Q: What chemical problem does this site on a threonyl-tRNA synthetase editing domain-containing protein pose?

A: It offers a strand edge whose backbone needs hydrogen-bond partners, beside a hydrophobic patch bordered by charged residues and loops. A binder has to complement all of these at once. Every structure and binding outcome here is a computational estimate, and none has been measured.

Q: The target sequence is: MKILQLHVDFVEYEPIQKEMSAAEETEKKKTRIENCLLLLTTVEDKDDESTAVKAIDEIYNSLKNLKVNRIVIYPYAHLSSNLADPVTSMSVLKEMERIAKEKGIEVHRAPFGWTKKLSFSIKGHPLAEQLKDVGKGKDC

The starting design, a 68-residue minibinder, is: GSITVTWKYLSKDKLEILLLLIEMMSKEAGEKDAEFFVTAPKEVAEEIRKLAEEKRVPVKIKIKEVNQ

A model of the two together, with the target as the first chain:
């Protein structure tokens, strides 16, 4: 799993059009979330529920360090060439949402399978941008 | 779709993340509907302009230069 973690003043997204028949049902309304971690998330072909646990554990550490308790899980397919299929991707993203809620995190998840209008403002501090590689341990 | 990104301060060590965001903007919005507003030191702004020319970046990039 690849996550581009962005500490933003705000993120706004508005679903415009379904990109696939398997797209989530959602309202076509603008959502605005202020002072959060935006998580541009690429689910990879080897990811499962254990990857979701590890991802949220890493995000939880970032939330404590940044003194923020709000995340936006935003599906994005292009941080990796080893993509999971849409069913697996949605399942892992939903598991991340579930685990984060259990830890008391305020969670928002952008709908899967939609073309969207998107706007965000990245804060200007050294820890505002982090690329995370979550999964099995790397051997040397 | 459309995408607008503001980056309140881009330091030199984050240029790799800039390239990732430009790629996202190109794939999600297309060239006419993607804008990127960035504040950066002069030397970093010059590197952004060089990268944009060399790669023929299909995204509107507006740079505010600062002295830091």
């Amino acid at each position: 799993m690849k996550i581009l973690q962005l500490h933003v003043d705000f993120v706004e997204y508005e679903p415009i059009q379904k990109e696939m028949s398997a797209a989530e049902e959602t309202e076509k309304k603008k959502t605005r979330i202020e002072n959060c971690l935006l998580l541009l998330t690429t689910v990879e072909d080897k990811d499962d529920e254990s990857t979701a646990v590890k991802a949220i554990d890493e995000i939880y550490n970032s939330l404590k360090n940044l003194k923020v308790n709000r995340i936006v899980i935003y599906p994005y397919a292009h941080l990796s060439s080893n993509l999971a299929d849409p069913v697996t991707s949605m399942s892992v993203l939903k598991e991340m949402e579930r685990i984060a809620k259990e830890k008391g995190i305020e969670v928002h998840r952008a709908p899967f399978g939609w073309t969207k209008k998107l706007s965000f403002s990245i804060k200007g501090h050294p820890l505002a941008e982090q690329l995370k590689d979550v999964g099995k341990g790397k051997d040397c | 779709g459309s995408i607008t990104v503001t980056w309140k301060y881009l330091s030199k060590d984050k240029l790799e993340i800039l390239l990732l965001l430009i790629e996202m903007m190109s794939k999600e919005a297309g060239e006419k509907d993607a804008e990127f507003f960035v504040t950066a030191p002069k030397e970093v702004a010059e590197e952004i302009r060089k990268l944009a020319e060399e790669k023929r970046v299909p995204v509107k990039i507006k740079i505010k230069e600062v002295n830091q």

How do they meet?

A: The binder's first strand pairs with the target's strand from Leu118 to Ile122. A loop follows, and then the binder's first helix lies across target Leu4, Leu131 and Tyr76. Each round modifies the template, meaning the best design so far.

Q: Round 1 is Ser11Arg. This loop serine has no steady contact with the target. What happens?

A: The replacement is predicted to boost binding and enters the template. Arg11 hydrogen-bonds to the backbone of target Gly124 and rests against Pro126. Its length probably lets it deliver a hydrogen-bond donor to a loop that serine cannot reach.

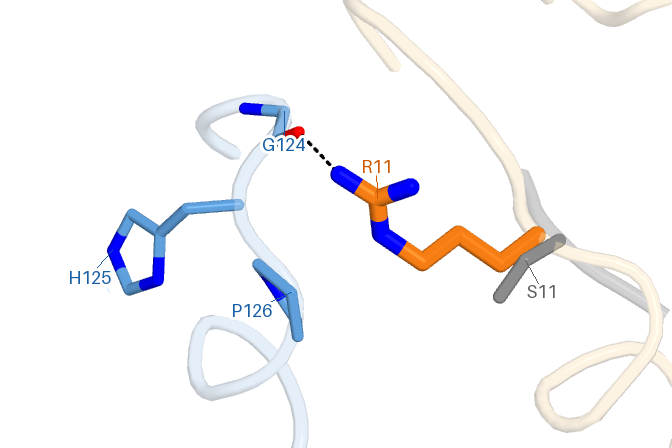
Ser11Arg beside target Gly124, His125 and Pro126, with the old side chain gray, the new one orange and target residues blue. Each close-up shows one of several predicted models, with close polar atoms joined by dashes; the description keeps to bonds found in a majority of the models.

Q: Round 2 is Val5Leu + Arg11Phe. Val5, in the strand, touches target Phe120, while Arg11 holds Gly124 and Pro126.

A: The pair gives a predicted loss. Leu5 still meets Phe120, and Phe11 lies against target His125 and Pro126, but its ring cannot supply the hydrogen bond to Gly124. Binder Leu20 also loses target Leu79. Either replacement could be responsible.

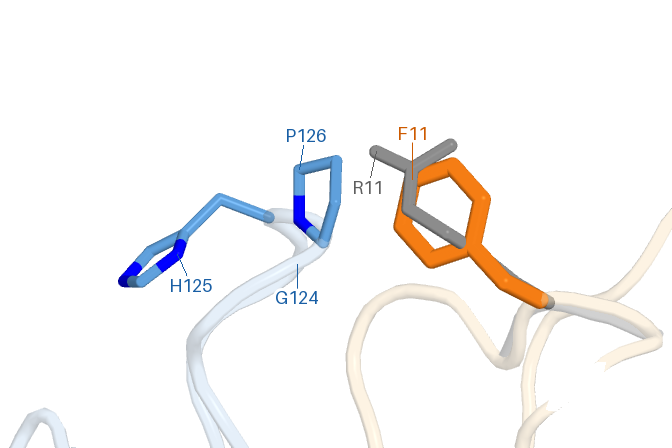
Arg11Phe near target Gly124, His125 and Pro126.

Q: What about Thr6Val + Tyr9Gln in round 3? Thr6 pairs its backbone with target Phe120 and Ile122 and touches Ser121, and Tyr9 covers target Gly124.

A: Binding is predicted to diminish sharply. All those contacts persist, and binder Met24 adds target His78, so the contacts do not explain it. Losing a hydroxyl beside Ser121 or a flat ring over glycine might matter, but the effects cannot be separated.

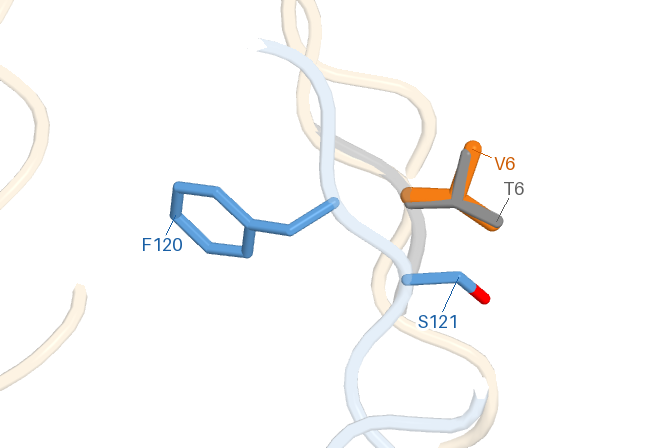
Thr6Val beside target Phe120 and Ser121.

Q: Round 4 is Leu21Tyr, in the helix, where leucine nestles against target Leu4 and Phe120.

A: This is predicted to be deleterious. Tyr21 keeps only Leu4. Binder Ile17 loses target Leu4 and Glu129, and Arg11 loses its Gly124 bond, although new contacts form elsewhere. The larger, polar-tipped ring probably fits this hydrophobic patch poorly and shifts the helix.

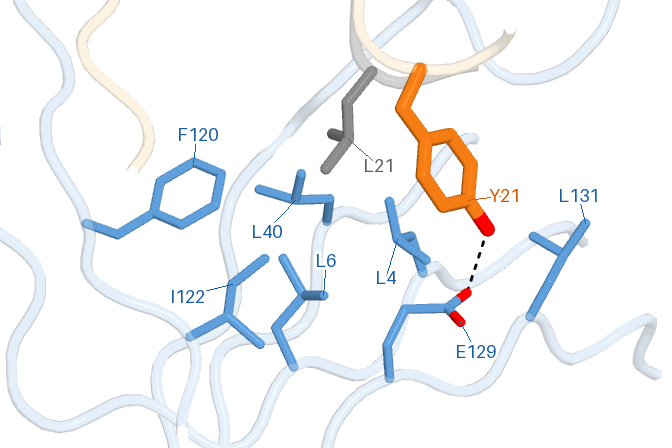
Leu21Tyr among target Leu4, Leu6, Leu40, Phe120 and neighboring residues.

Q: Round 5 is Thr4Ile + Val5Trp. Thr4 makes backbone hydrogen bonds with target Leu118 and Phe120, and Val5 sits against Phe120.

A: The predicted loss is large. Trp5 touches target Ser119 and Phe120 and bonds to the Leu118 backbone. Ile4 gains a bond to Ser119, but both it and binder Ser2 lose their pairing with Leu118. The bulky indole may pry the strands apart, though Ile4 could contribute.

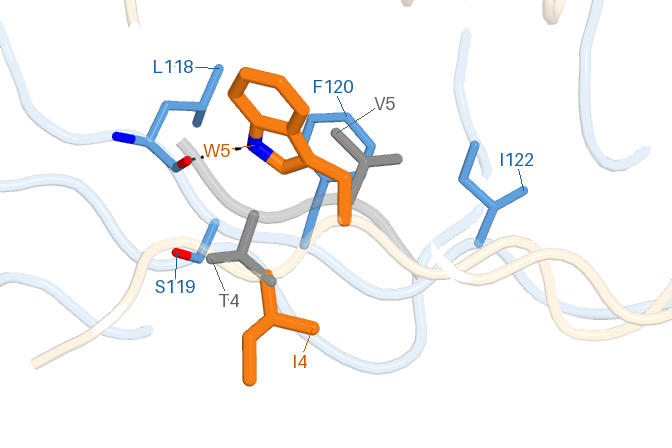
Thr4Ile + Val5Trp along target Leu118, Ser119, Phe120 and Ile122.

Q: In round 6, Ile3Val + Arg11Asp changes a strand residue that grazes target Leu118 and the arginine that reaches Gly124 and Pro126.

A: Together they are predicted to diminish binding. Val3 still grazes Leu118, while Asp11 has no steady contact. Aspartate is the likelier cause, being short and unable to donate a hydrogen bond to a backbone carbonyl, but it is not isolated here.

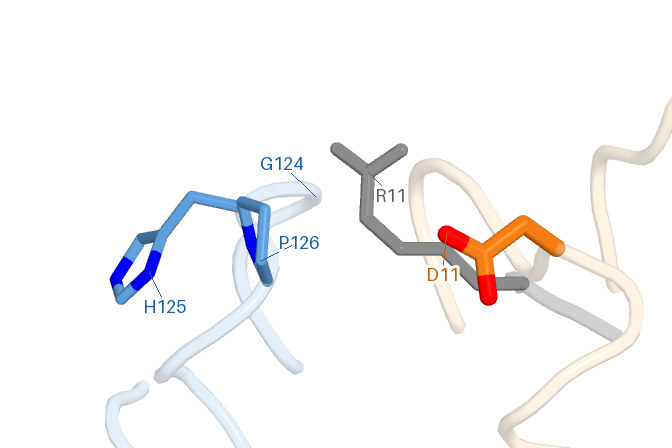
Arg11Asp near target Gly124, His125 and Pro126.

Q: Round 7 takes Val5Leu alone, again where valine meets target Phe120.

A: The result is a predicted loss. Leu5 keeps that contact and Arg11 adds target His125, so the contacts offer no explanation. Leucine lacks valine's branch at the beta carbon, which generally suits strands. It also means round 2 cannot be blamed simply on Phe11.

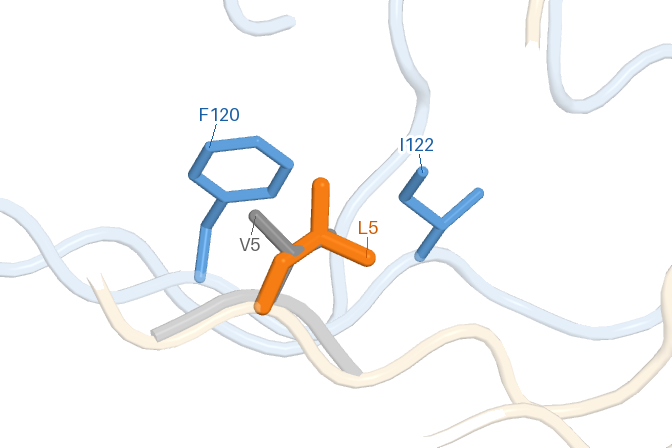
Val5Leu beside target Phe120 and Ile122.

Q: Round 8 is Lys14Val. This loop lysine lies along target Glu129, forms a salt bridge with it, and hydrogen-bonds to the backbones of Pro126 and Glu129.

A: It is predicted to be strongly deleterious. Val14 still touches Glu129, but the salt bridge and both hydrogen bonds vanish, as does Arg11's bond to Gly124. The lysine's charged tip appears to anchor this loop in a way a short hydrocarbon cannot.

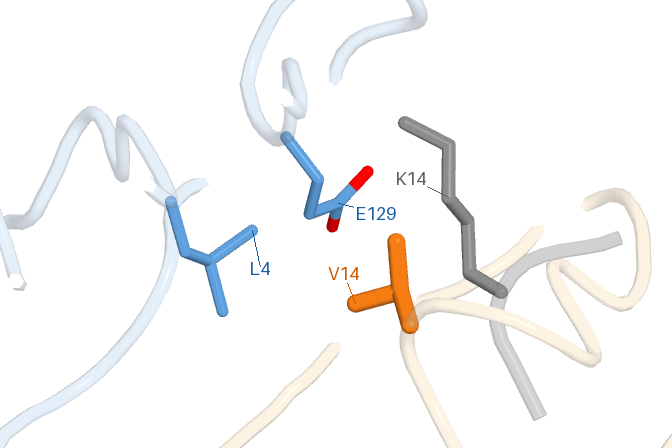
Lys14Val near target Leu4 and Glu129, with the old binder laid onto the new pose.

Q: Round 9 is Thr6Ser + Lys14Arg. Thr6 pairs with the target strand beside Ser121, and Lys14 engages Pro126 and Glu129.

A: Predicted binding diminishes. Ser6 retains threonine's contacts. Arg14 keeps the salt bridge and the Pro126 bond but misses the Glu129 backbone, and Arg11 lets go of Gly124. Lysine's compact tip may fit better, or serine may support the strand less well.

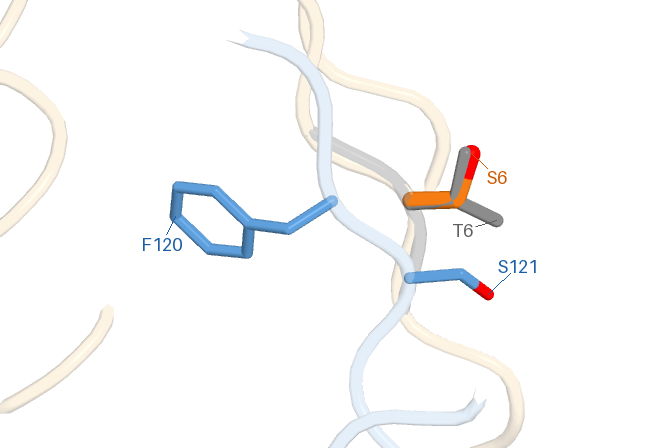
Thr6Ser beside target Phe120 and Ser121.

Q: How does round 10 fare, with Arg11Lys + Ile17Val? Arg11 contacts target Gly124 and Pro126, and helical Ile17 touches target Leu4 and Glu129.

A: It brings a large predicted loss. Lys11 only brushes Pro126, with no hydrogen bond, so positive charge alone seems insufficient to reproduce arginine's contacts. Val17 keeps both partners but offers less hydrophobic surface. Both replacements may contribute.

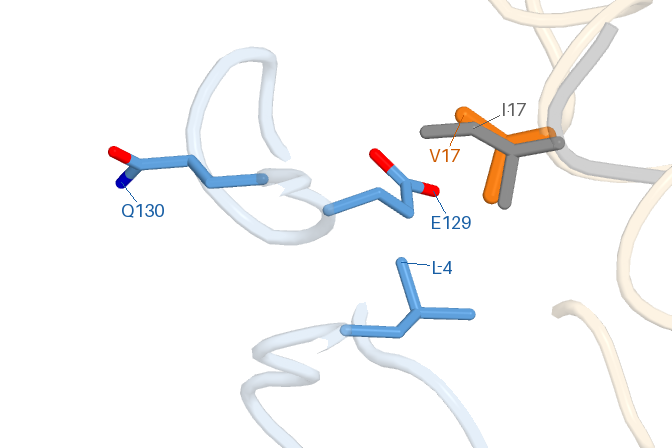
Ile17Val near target Leu4, Glu129 and Gln130.

Q: Round 11 is Met24Leu. In the template, this helical methionine touches target Tyr76 and Leu79, and its backbone bonds to Tyr76.

A: The replacement is predicted to be neutral, so the template stands. Leu24 touches Tyr76, His78 and Leu79 without that bond, and Arg11's Gly124 bond is among other contacts lost. Similar hydrophobic coverage may suffice here, and a missing hydrogen bond need not decide an outcome.

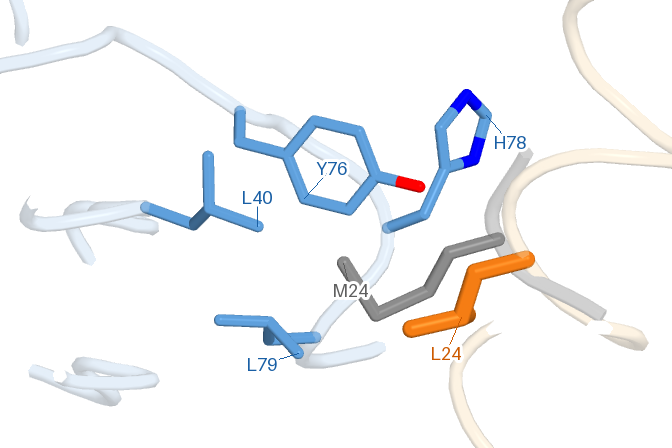
Met24Leu among target Leu40, Tyr76, His78 and Leu79.

Q: Round 12 is Glu28Leu. This helical glutamate leans on target Tyr76, close to the like charge of target Glu19.

A: Predicted binding is essentially unchanged, and Glu28 stays. Leu28 keeps the Tyr76 contact and removes the neighboring charge. Perhaps water already screens the two carboxylates, leaving little repulsion to relieve.

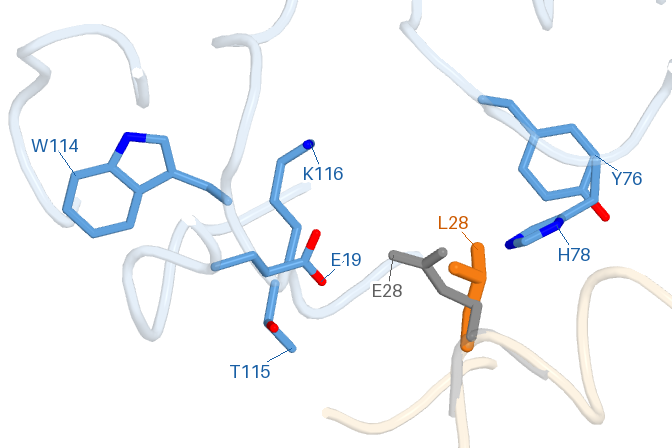
Glu28Leu near target Glu19, Tyr76, His78 and Trp114.

Q: Round 13 is Val5Ile, at the strand position facing target Phe120.

A: This is predicted to be neutral and is not retained. Ile5 keeps the Phe120 contact. Isoleucine matches leucine in size but branches like valine, which suggests that shape matters here more than one added carbon.

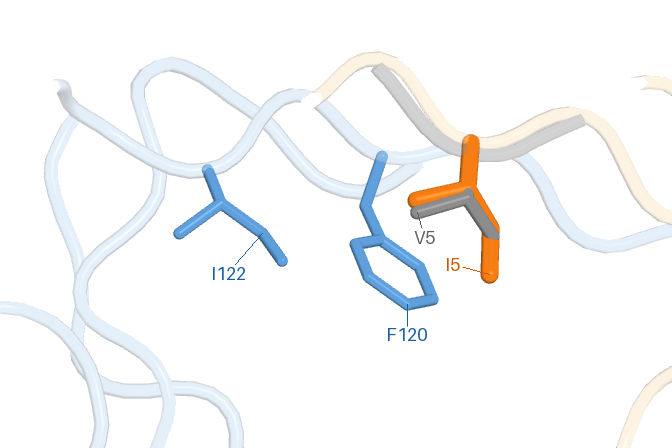
Val5Ile beside target Phe120 and Ile122.

Q: Round 14 is Val5Ile + Thr6Arg. Val5 faces target Phe120, and Thr6 touches Ser121 while pairing with Phe120 and Ile122.

A: There is a predicted gain, and both replacements join the template. Since Ile5 alone makes no difference, Arg6 probably supplies the benefit, by itself or with Ile5. The contact partners are unchanged and do not show why. Arginine's long chain may cover Ser121 more fully than threonine, valine or serine.

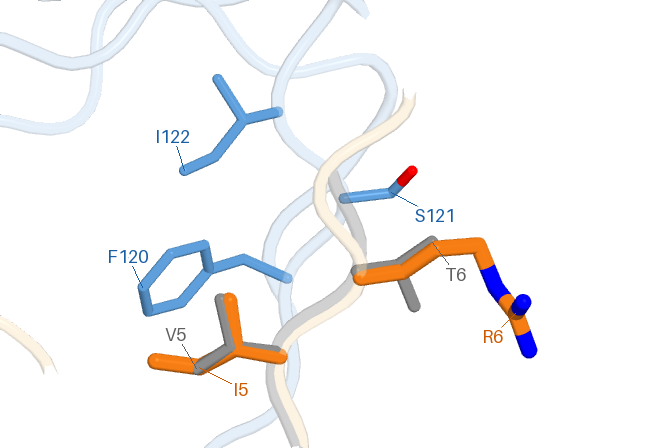
Val5Ile + Thr6Arg along target Phe120, Ser121 and Ile122.

Q: Round 15 is Ile3Val + Lys27Arg. Ile3 touches target Leu118, and Lys27, in the helix, touches target His78.

A: Neither gain nor loss is predicted, so the template holds. Both contacts survive, and binder Met24 adds Leu118. These conservative replacements probably preserve what each position offers, which also points toward Asp11 as the trouble in round 6.

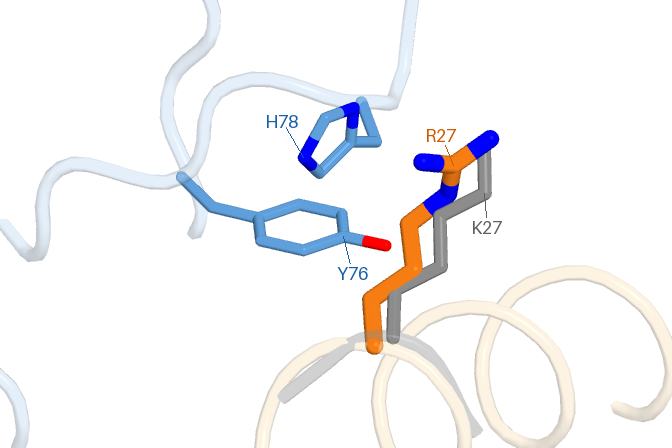
Lys27Arg near target Tyr76 and His78.

Q: And Thr4Lys in round 16, where threonine's backbone pairs with target Leu118 and Phe120?

A: It is predicted to be neutral, and Thr4 remains. Lys4 preserves the pairing, touches target Ser119 and bonds to it through its own backbone. This position seems to work mainly through its main chain.

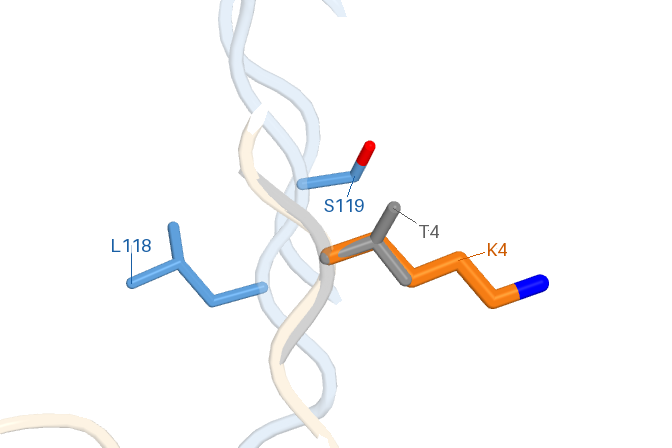
Thr4Lys beside target Leu118 and Ser119.

Q: Round 17 is Glu46Arg, in the second helix, where glutamate has no steady target contact.

A: Predicted binding stays level, as does the template. Arg46 finds no partner either, so the charge reversal is probably too remote to matter.

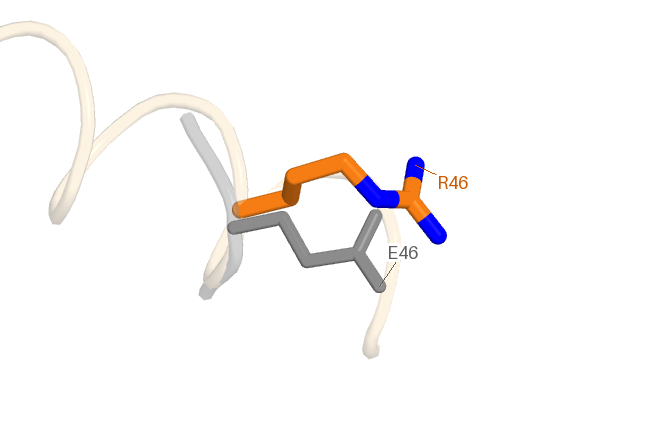
Glu46Arg, with no target residue close enough to be drawn.

Q: Round 18 is Lys8Glu + Thr39Val. Lys8, in the loop, forms a salt bridge with target Asp9, pairs its backbone with Ile122, and touches Ile122 and Lys123. Thr39, in the second strand, has no steady target contact.

A: The combination is predicted to be deleterious. Glu8 keeps the pairing and gains a hydrogen bond to target Ser121, but now places a negative charge beside Asp9. That is the likely cost, although Val39, still without a target contact, could affect the fold.

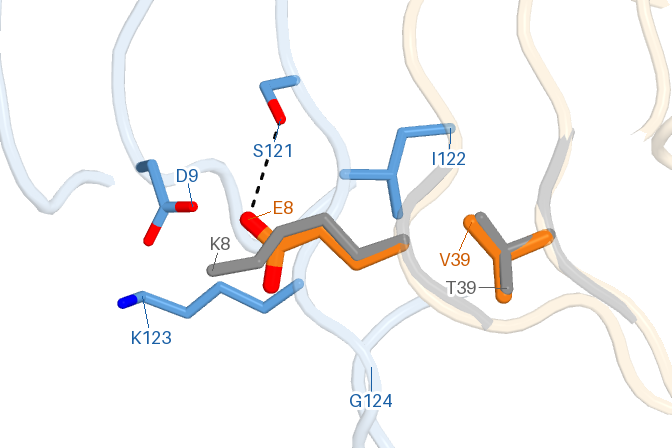
Lys8Glu + Thr39Val, with target Asp9, Ser121, Ile122 and Lys123 drawn.

Q: Round 19 is Lys8Phe, replacing the same lysine that bridges to target Asp9 and contacts Ile122 and Lys123.

A: It is predicted to diminish binding greatly. Phe8 keeps the backbone pairing and lies against Asp9 and Lys123, but forms no salt bridge. A nonpolar ring probably shields those charges from water without compensating them. Both replacements at this position suggest that lysine's positive charge matters.

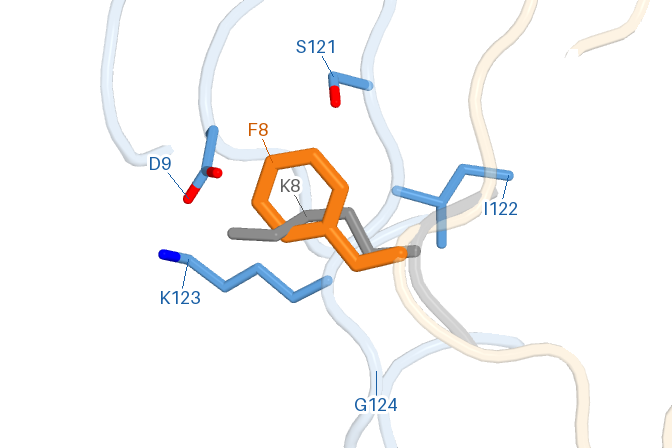
Lys8Phe near target Asp9, Ser121, Ile122 and Lys123.

Q: Which design is best overall?

A: The template from round 14, carrying Val5Ile + Thr6Arg + Ser11Arg. It shows a large predicted gain over the start, and its interface is modelled with confidence.

Its sequence is: GSITIRWKYLRKDKLEILLLLIEMMSKEAGEKDAEFFVTAPKEVAEEIRKLAEEKRVPVKIKIKEVNQ

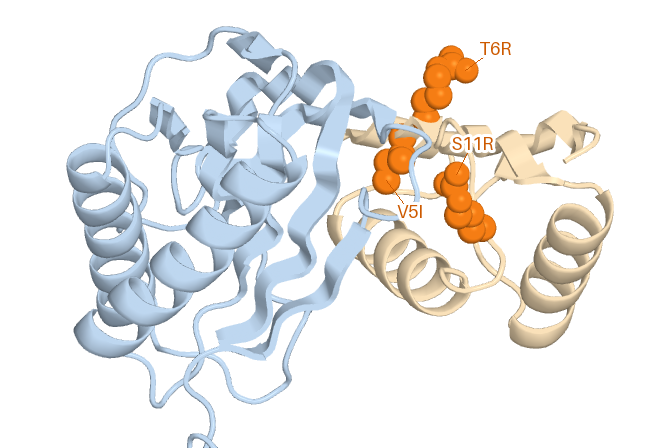
The final complex, with the target pale blue, the binder pale orange and side chains that differ from the start as orange spheres.

Q: What does this target want from a binder?

A: The predictions favor unbroken backbone pairing between binder positions 2, 4, 6 and 8 and target Leu118, Phe120 and Ile122. Along that strand, they favor beta-branched valine or isoleucine at 5 and arginine at 6, the latter seen only alongside Ile5.

Beyond the strand, they favor positive side chains with the right reach: Lys8 for target Asp9, Arg11 for the Gly124 to Pro126 loop, and Lys14 for Glu129. In the helix, they favor aliphatic side chains, with Leu21 and probably Ile17 over target Leu4, and methionine or leucine at 24 against Tyr76. Binder Trp7 also contacts target Ile122 and Glu129, but is never varied.

Binder positions 3, 4, 27, 28 and 46 appear to allow some latitude. The predictions argue against leucine at 5, tyrosine at 21 and nonpolar replacements for Lys8 or Lys14. Less certainly, because they come in pairs with other replacements, they disfavor tryptophan at 5 and acidic residues at 8 or 11.